The target is a peptidase S24/S26A/S26B/S26C domain-containing protein from Snodgrassella.

Target sequence: MIPIYETNQENQLIDLQQYLIRNQPATIAVRCGNESMRDAGISTGDILIIDRSIEAQNGNVVMADIGNAFTIRRLVLINGISWLNSDNSATSFDNYAFQPDKDMAIIGVVTFVIKAVR

Starting minibinder: MYYVFFFDEDFRHLVEFKVRDAREIERAEEEAERFFRRRGLRLAFIVVSTNEQYARLLRELLRRRAQ

Modelled complex:
């Protein structure tokens, strides 16, 4: 596997999550609290950059308000119904039929996942 | 398609890989770690996007920081 892009920059240290937020006005950062999207490369402790200005499409990972909680799921169209699906083959998590008339809303689309290496 | 950016601890150096599957991100991380280690650097942060426009945006923001 060969890198497609690399750079060497001697500029000052930058907080990447604040930088991404400041340069994208409808963008927020949230910390992922569980493993529901592990197979999409999202794990507990990751910082998710959420763009609130993007209309979510089939296949996007989104932050959603499900009435009593915020959750991170994949938006999937199944049989004319939108679903908020988990993506973890090792552990079962709830999926939700997206019902906007029951105080559910898509907050925004996950555009970046930031991981700290240990 | 996953656009995977690997950074050192100061966000001064990056290597980007493009992989088709999230399971390949671990392999890309191993390559990036070797890349940084050969240069005396430590791999510290990983940034992932599934969208080419977001990857282009990140690259542009990083170029503006260098100026």
């Amino acid at each position: 596997m060969i890198p497609i892009y690399e750079t060497n920059q001697e500029n000052q240290l930058i907080d990447l999550q604040q930088y991404l937020i400041r340069n994208q006005p409808a963008t927020i950062a949230v910390r992922c609290g569980n493993e529901s999207m592990r197979d999409a490369g999202i794990s507990t402790g990751d910082i998710l950059i959420i763009d609130r200005s993007i209309e979510a499409q089939n296949g996007n990972v989104v932050m959603a308000d499900i009435g009593n909680a915020f959750t991170i799921r994949r938006l999937v169209l199944i049989n004319g119904i939108s679903w908020l699906n988990s993506d973890n083959s090792a552990t079962s998590f709830d999926n939700y039929a997206f019902q906007p008339d029951k105080d559910m809303a898509i907050i925004g689309v996950v555009t970046f996942v930031i991981k700290a290496v240990r | 398609m996953y656009y995977v950016f690997f950074f050192d601890e100061d966000f001064r150096h990056l290597v980007e890989f493009k992989v088709r599957d999230a399971r390949e991100i671990e392999r890309a991380e191993e390559e990036a770690e070797r890349f940084f280690r050969r240069r005396g650097l430590r791999l510290a942060f990983i940034v992932v996007s599934t969208n080419e426009q977001y990857a282009r945006l990140l690259r542009e923001l990083l170029r503006r920081r260098a100026q």

All structures and outcomes below were computed, so they are plausible predictions that no measurement has confirmed.

## Round 1: positions 10 and 43

Two binder loop residues changed: D to R at position 10 and L to V at position 43. D10 had grazed target L13 and I14, while L43 had rested against target V117.

Predicted affinity rose, and both edits were kept. R10 only brushed target Q12, and V43 made light contact with V117. The binder shifted, bringing its F45 against target L13 and separating its L14 from target Y5 and T7. These contacts did not clearly explain the gain.

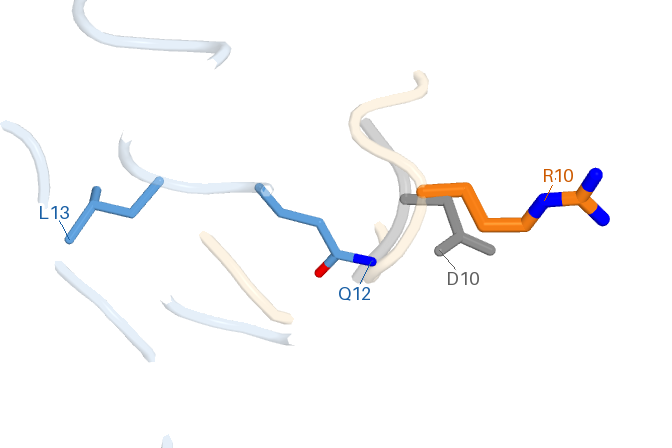
D to R at position 10, with the old side chain in gray, the new one in orange, and target Q12 and L13 in blue. Here and below, any dashes link polar atoms that lie close in one sampled model; the text follows the consensus of the predictions, so the two can differ.

## Round 2: positions 22 and 33

The binder's first helix received A to L at position 22 and E to Y at position 33. A22 had sat against target A40, and E33 had just reached target V117.

The predicted loss was large, and the pair was dropped. The binder could no longer be placed reliably. Leucine may have crowded a spot suited to alanine, but the tyrosine could equally have been responsible.

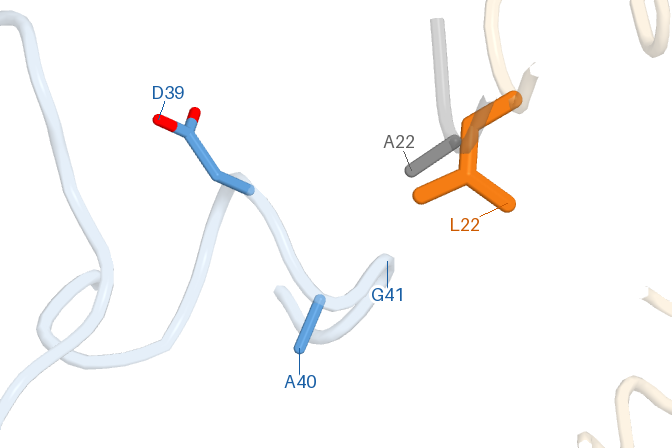
A to L at position 22, with target D39, A40 and G41.

## Round 3: positions 11 and 64

Next came F to L at position 11 and R to E at position 64. Binder F11, in a loop, had leaned on target L16, whereas R64, in the second helix, had no stable target partner.

Predicted affinity fell sharply, and neither edit was kept. With no dependable model of the complex, the effects of removing a ring and reversing a charge could not be separated.

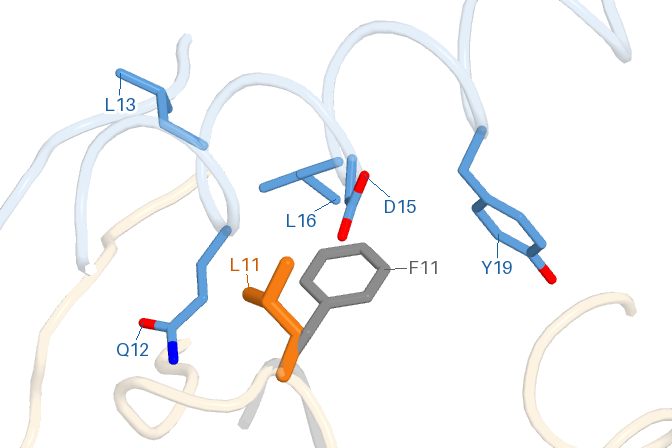
F to L at position 11, overlaid on the earlier design's pose, with target Q12, L13, D15, L16 and Y19.

## Round 4: position 47

The only edit was V to Y at position 47, in the binder's third strand, where valine had nestled against target F112 and I114.

It was predicted to be very harmful and was discarded. No convincing bound arrangement emerged. Tyrosine's large ring and polar hydroxyl probably fitted poorly into this hydrophobic site.

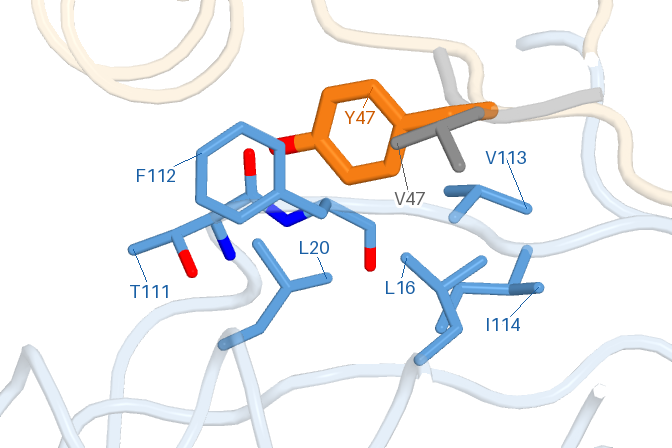
V to Y at position 47, overlaid on the earlier design's pose, with target residues including L16, L20, F112 and I114.

## Round 5: positions 46 and 49

The same strand received I to A at position 46 and S to T at position 49. I46 had formed a backbone hydrogen bond with target K115 and touched both K115 and V117. S49 had hydrogen-bonded to the backbone of target T111 and contacted F112.

A large predicted gain made this the best design so far. A46 kept only the backbone bond, and T49 retained serine's contacts. The binder moved, bringing its F6 and E33 onto target V117 and its I25 onto target K115, while its F45 and V47 lost some packing. Less bulk at position 46 may have allowed better seating, though threonine's preference for strands could also have helped.

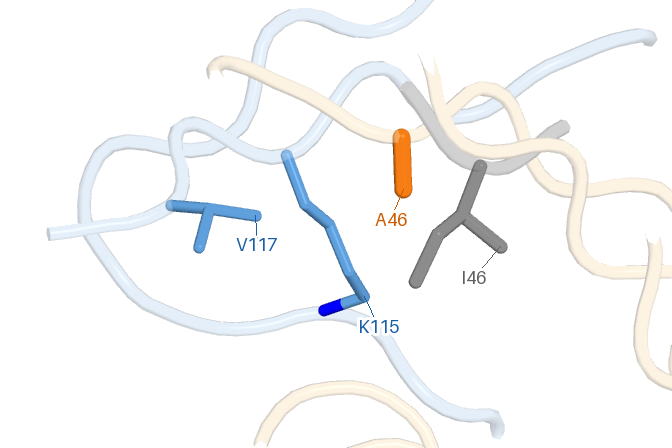
I to A at position 46, with target K115 and V117.

## Round 6: positions 44 and 48

This round paired A to S at position 44 with V to I at position 48. The old residues had made backbone hydrogen bonds to target V117 and V113, respectively, and V48 had also touched target K115.

Predicted affinity fell, so the round 5 design stayed. Those contacts survived, but binder I25 lost target K115. The larger isoleucine may have disturbed nearby packing, although serine's part was unresolved.

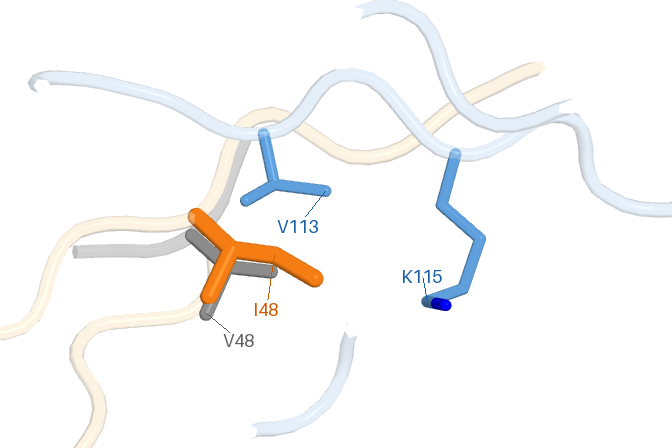
V to I at position 48, with target V113 and K115.

## Round 7: positions 10 and 11

The edits were R to G at position 10 and F to L at position 11. R10 had brushed target Q12, and F11 by now lay against target Y5 and L13.

The pair was predicted to be harmless but was not adopted. G10 had no lasting contact, and L11 kept only L13. This tolerance suggested that the position 64 edit had caused the loss in round 3, though the surrounding design had since changed.

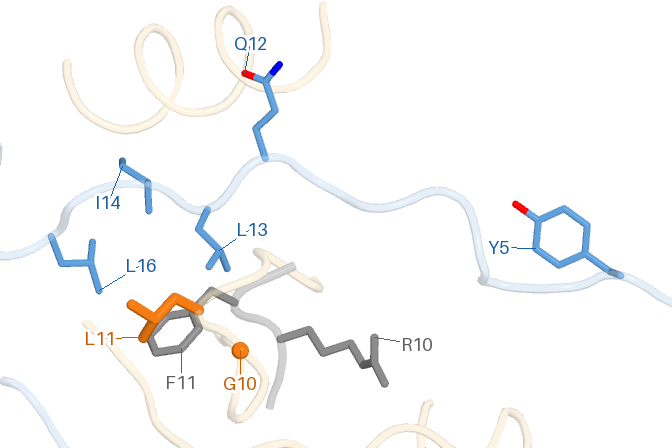
F to L at position 11 and R to G at position 10, with target residues including Y5, Q12 and L13.

## Round 8: positions 11, 46, 54 and 61

Four edits came together: F to L at position 11, A to Y at position 46, Y to T at position 54 and L to W at position 61. F11 had touched target Y5 and L13, and A46 had paired with target K115. In the binder's second helix, Y54 had contacted target Y19, R22, T111 and F112, and L61 had met target Y19.

The set brought a large predicted loss and was rejected. Its placement on the target was uncertain. Added bulk at position 46 or 61 was a plausible cause, as was losing the ring at 54.

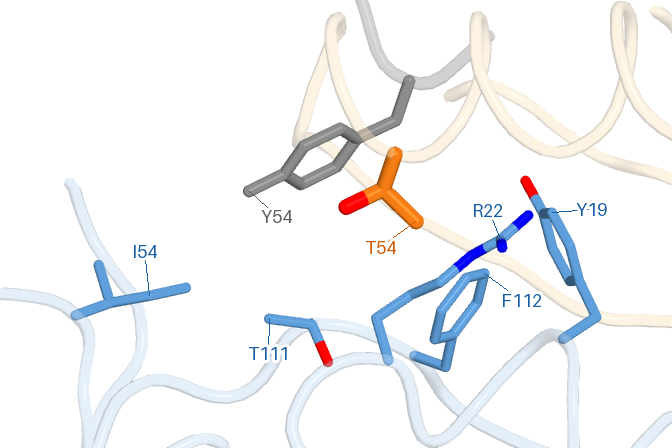
Y to T at position 54, with target Y19, R22, I54, T111 and F112.

## Round 9: position 61

A single edit, L to A at position 61, shortened a side chain that had rested on target Y19.

Predicted affinity rose, and the edit was carried forward. A61 still contacted Y19, and binder Y2 gained a hydrogen bond to the backbone of target A40. Alanine favors helices, and its small size may have let this one settle more comfortably against the target's ring.

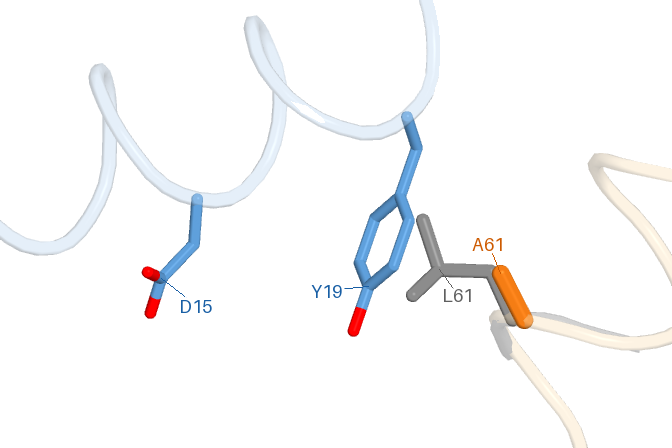
L to A at position 61, with target D15 and Y19.

## Round 10: positions 11 and 45

Two phenylalanines were replaced: F to L at position 11 and F to Y at position 45. In the best design so far, they had touched target Q12 and L16, respectively.

Predicted affinity held about level, and the pair was set aside. L11 met target L16 and Y45 met target L13. Binder V47 also reached L16, but binder Y2 lost its hydrogen bond. The exchanged contacts may have roughly balanced.

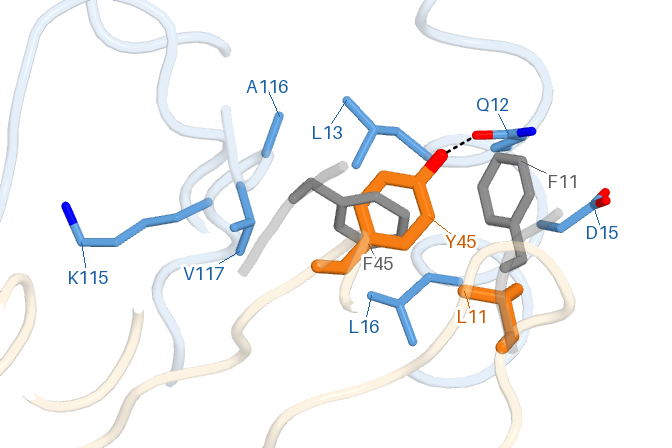
F to Y at position 45 and F to L at position 11, with target residues including Q12, L13 and L16.

## Round 11: positions 11, 44, 48 and 58

This variant combined F to Y at position 11, A to F at position 44, V to L at position 48 and L to I at position 58. F11 had touched target Q12, A44 and V48 had paired with target V117 and V113, and L58 had grazed target Y19 and F112.

Predicted affinity fell steeply, leaving the round 9 design in place. Y11 reached target I2 and D15, I58 met target F112, and both backbone bonds persisted. L48 traded target K115 for packing against G41 and V113, while binder Y2 and F7 lost contacts. Together with round 6, this hinted that position 48 suited valine, but neither round isolated it.

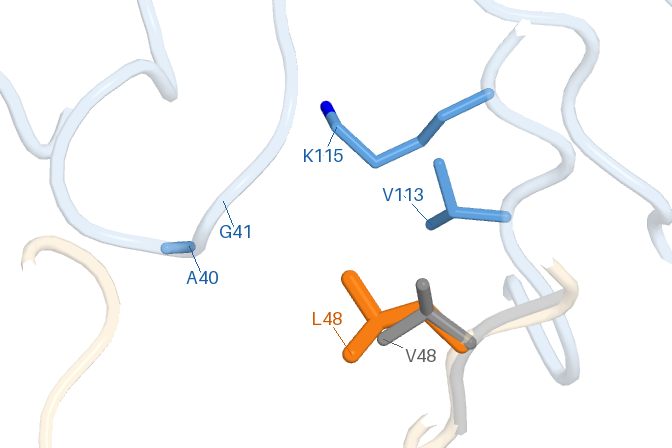
V to L at position 48, with target A40, G41, V113 and K115.

## Round 12: positions 6 and 33

The edits were F to I at position 6, in the binder's first strand, and E to I at position 33. F6 had pressed against target V117, and E33 had skimmed target V117 and R118.

The pair was predicted to be harmful and was dropped. I33 contacted V117, but I6 did not, and binder E29 lost it too. Binder Y2's hydrogen bond also disappeared. The new contact perhaps could not replace the reach of the phenylalanine ring.

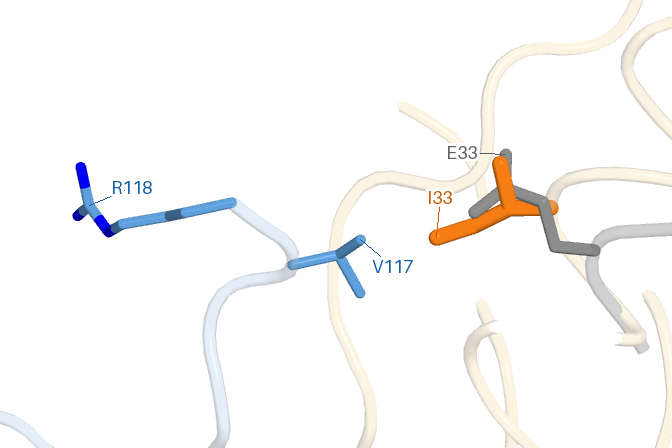
E to I at position 33, with target V117 and R118.

## Round 13: positions 33, 45, 54 and 62

The binder received E to K at position 33, F to Y at position 45, Y to H at position 54 and L to I at position 62. E33 had skimmed target V117 and R118, F45 had touched target L16, and Y54 had lain against target R22, T111 and F112. L62 had no regular partner.

The result was a predicted gain, and all four edits were kept. K33 lay along V117 and hydrogen-bonded to the backbone of R118, while I62 reached target Y19. H54 retained T111 and F112, and Y45 made only glancing contacts. Lysine, with its long nonpolar stem and positive tip, may have suited the end of the target chain, but no edit could be credited alone.

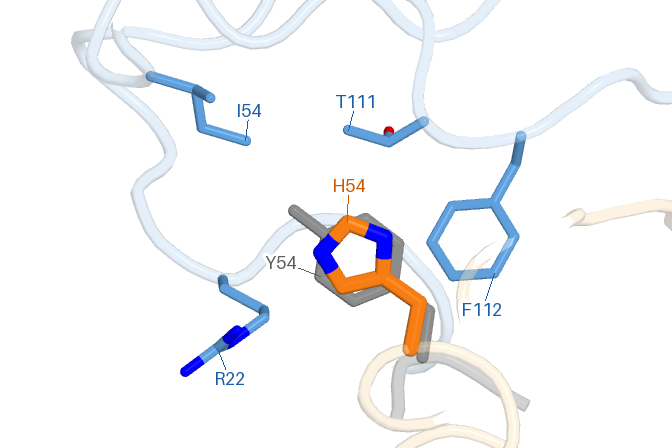
Y to H at position 54, with target R22, I54, T111 and F112.

## Round 14: position 9

The edit was E to P at position 9, a binder loop residue that had lightly touched target Q12.

Predicted affinity fell, so glutamate stayed. P9 made no persistent contact, and the binder shifted. Its L58 gained a backbone hydrogen bond to target Y19, but its K33, V47 and R65 lost packing against target V117, L20 and D15, respectively. Proline's restricted backbone may have reshaped the loop, with effects across the interface.

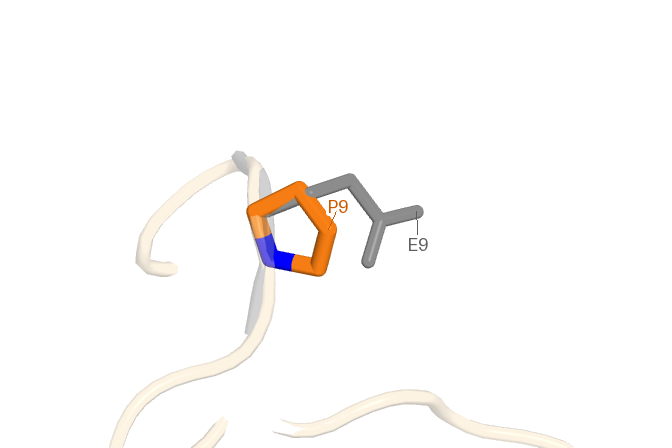
E to P at position 9, with the old binder overlaid on the new pose and no target residue near enough to draw.

## Round 15: position 44

This round tried A to K at position 44, where alanine had made a backbone hydrogen bond with target V117.

The edit was predicted to be harmless and was not retained. K44 preserved the bond, although binder R65 lost packing against target D15. A contact made through the backbone probably left some freedom in the side chain.

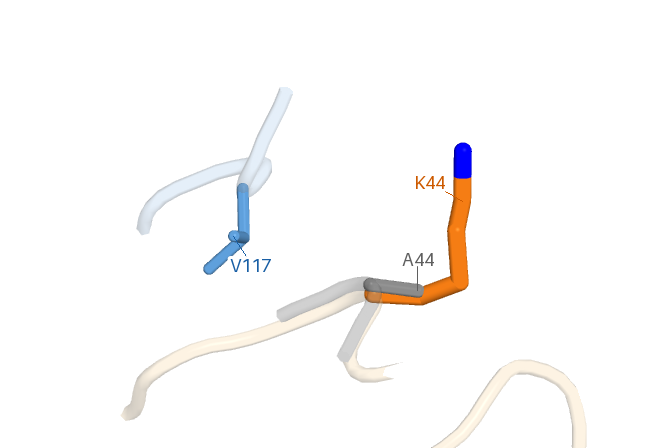
A to K at position 44, with target V117.

## Round 16: positions 44 and 50

Here A to K at position 44 was joined by T to P at position 50. A44 had paired with target V117, while T50, in a binder loop, had no consistent target contact.

Predicted affinity was essentially unchanged, and neither edit was adopted. K44 kept the backbone bond and P50 found no partner, while binder R65 lost its packing and salt bridge with target D15. This loop apparently accommodated proline, and the salt bridge may have contributed little.

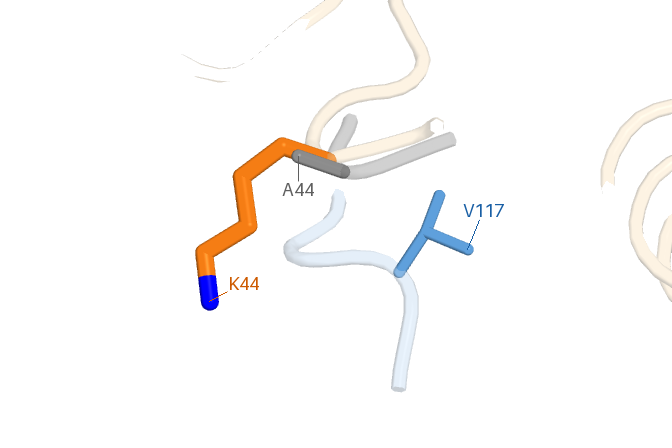
A to K at position 44, shown with target V117.

## What this target wants from a binder

The best design overall came from round 13, with a large predicted gain over the start. It carried the edits of rounds 1, 5, 9 and 13.

Final sequence: MYYVFFFDERFRHLVEFKVRDAREIERAEEEAKRFFRRRGLRVAYAVVTTNEQHARLLREAIRRRAQ

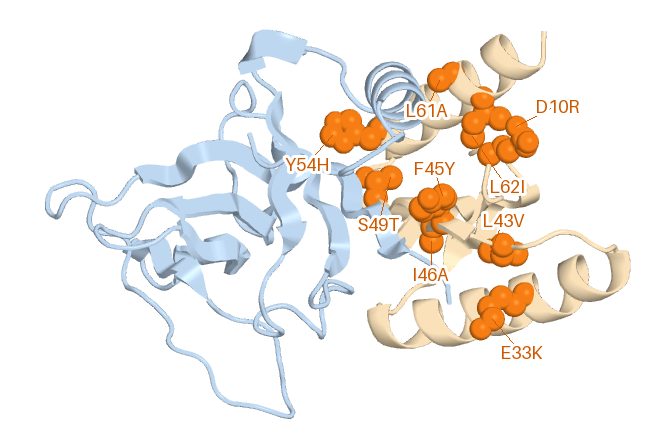
The whole final complex, with the target in pale blue, the binder in pale orange and side chains that differ from the start as orange spheres.

The predictions favored a binder strand whose positions 44, 46 and 48 paired through the backbone with target V117, K115 and V113. Compact side chains suited it: alanine at 46, valine at 47 against target L20, F112 and I114, valine at 48, and threonine at 49 bonding to target T111. Position 44 also accepted lysine.

Around target V117, the favored binder residues were an aromatic F6 and a long K33 that could hydrogen-bond to target R118. In the second helix, the predictions favored a ring at 54 against target T111 and F112, and a small A61 with hydrophobic L58 and I62 around target Y19. Of these choices, only A61 gave a predicted gain when tested alone.

The clearest things to avoid were tyrosine at 47 and proline at 9. Less certainly, because the edits came in groups, the predictions disfavored extra bulk at 22, 46, 48 and 61, loss of the ring at 6 or 54, and glutamate at 64.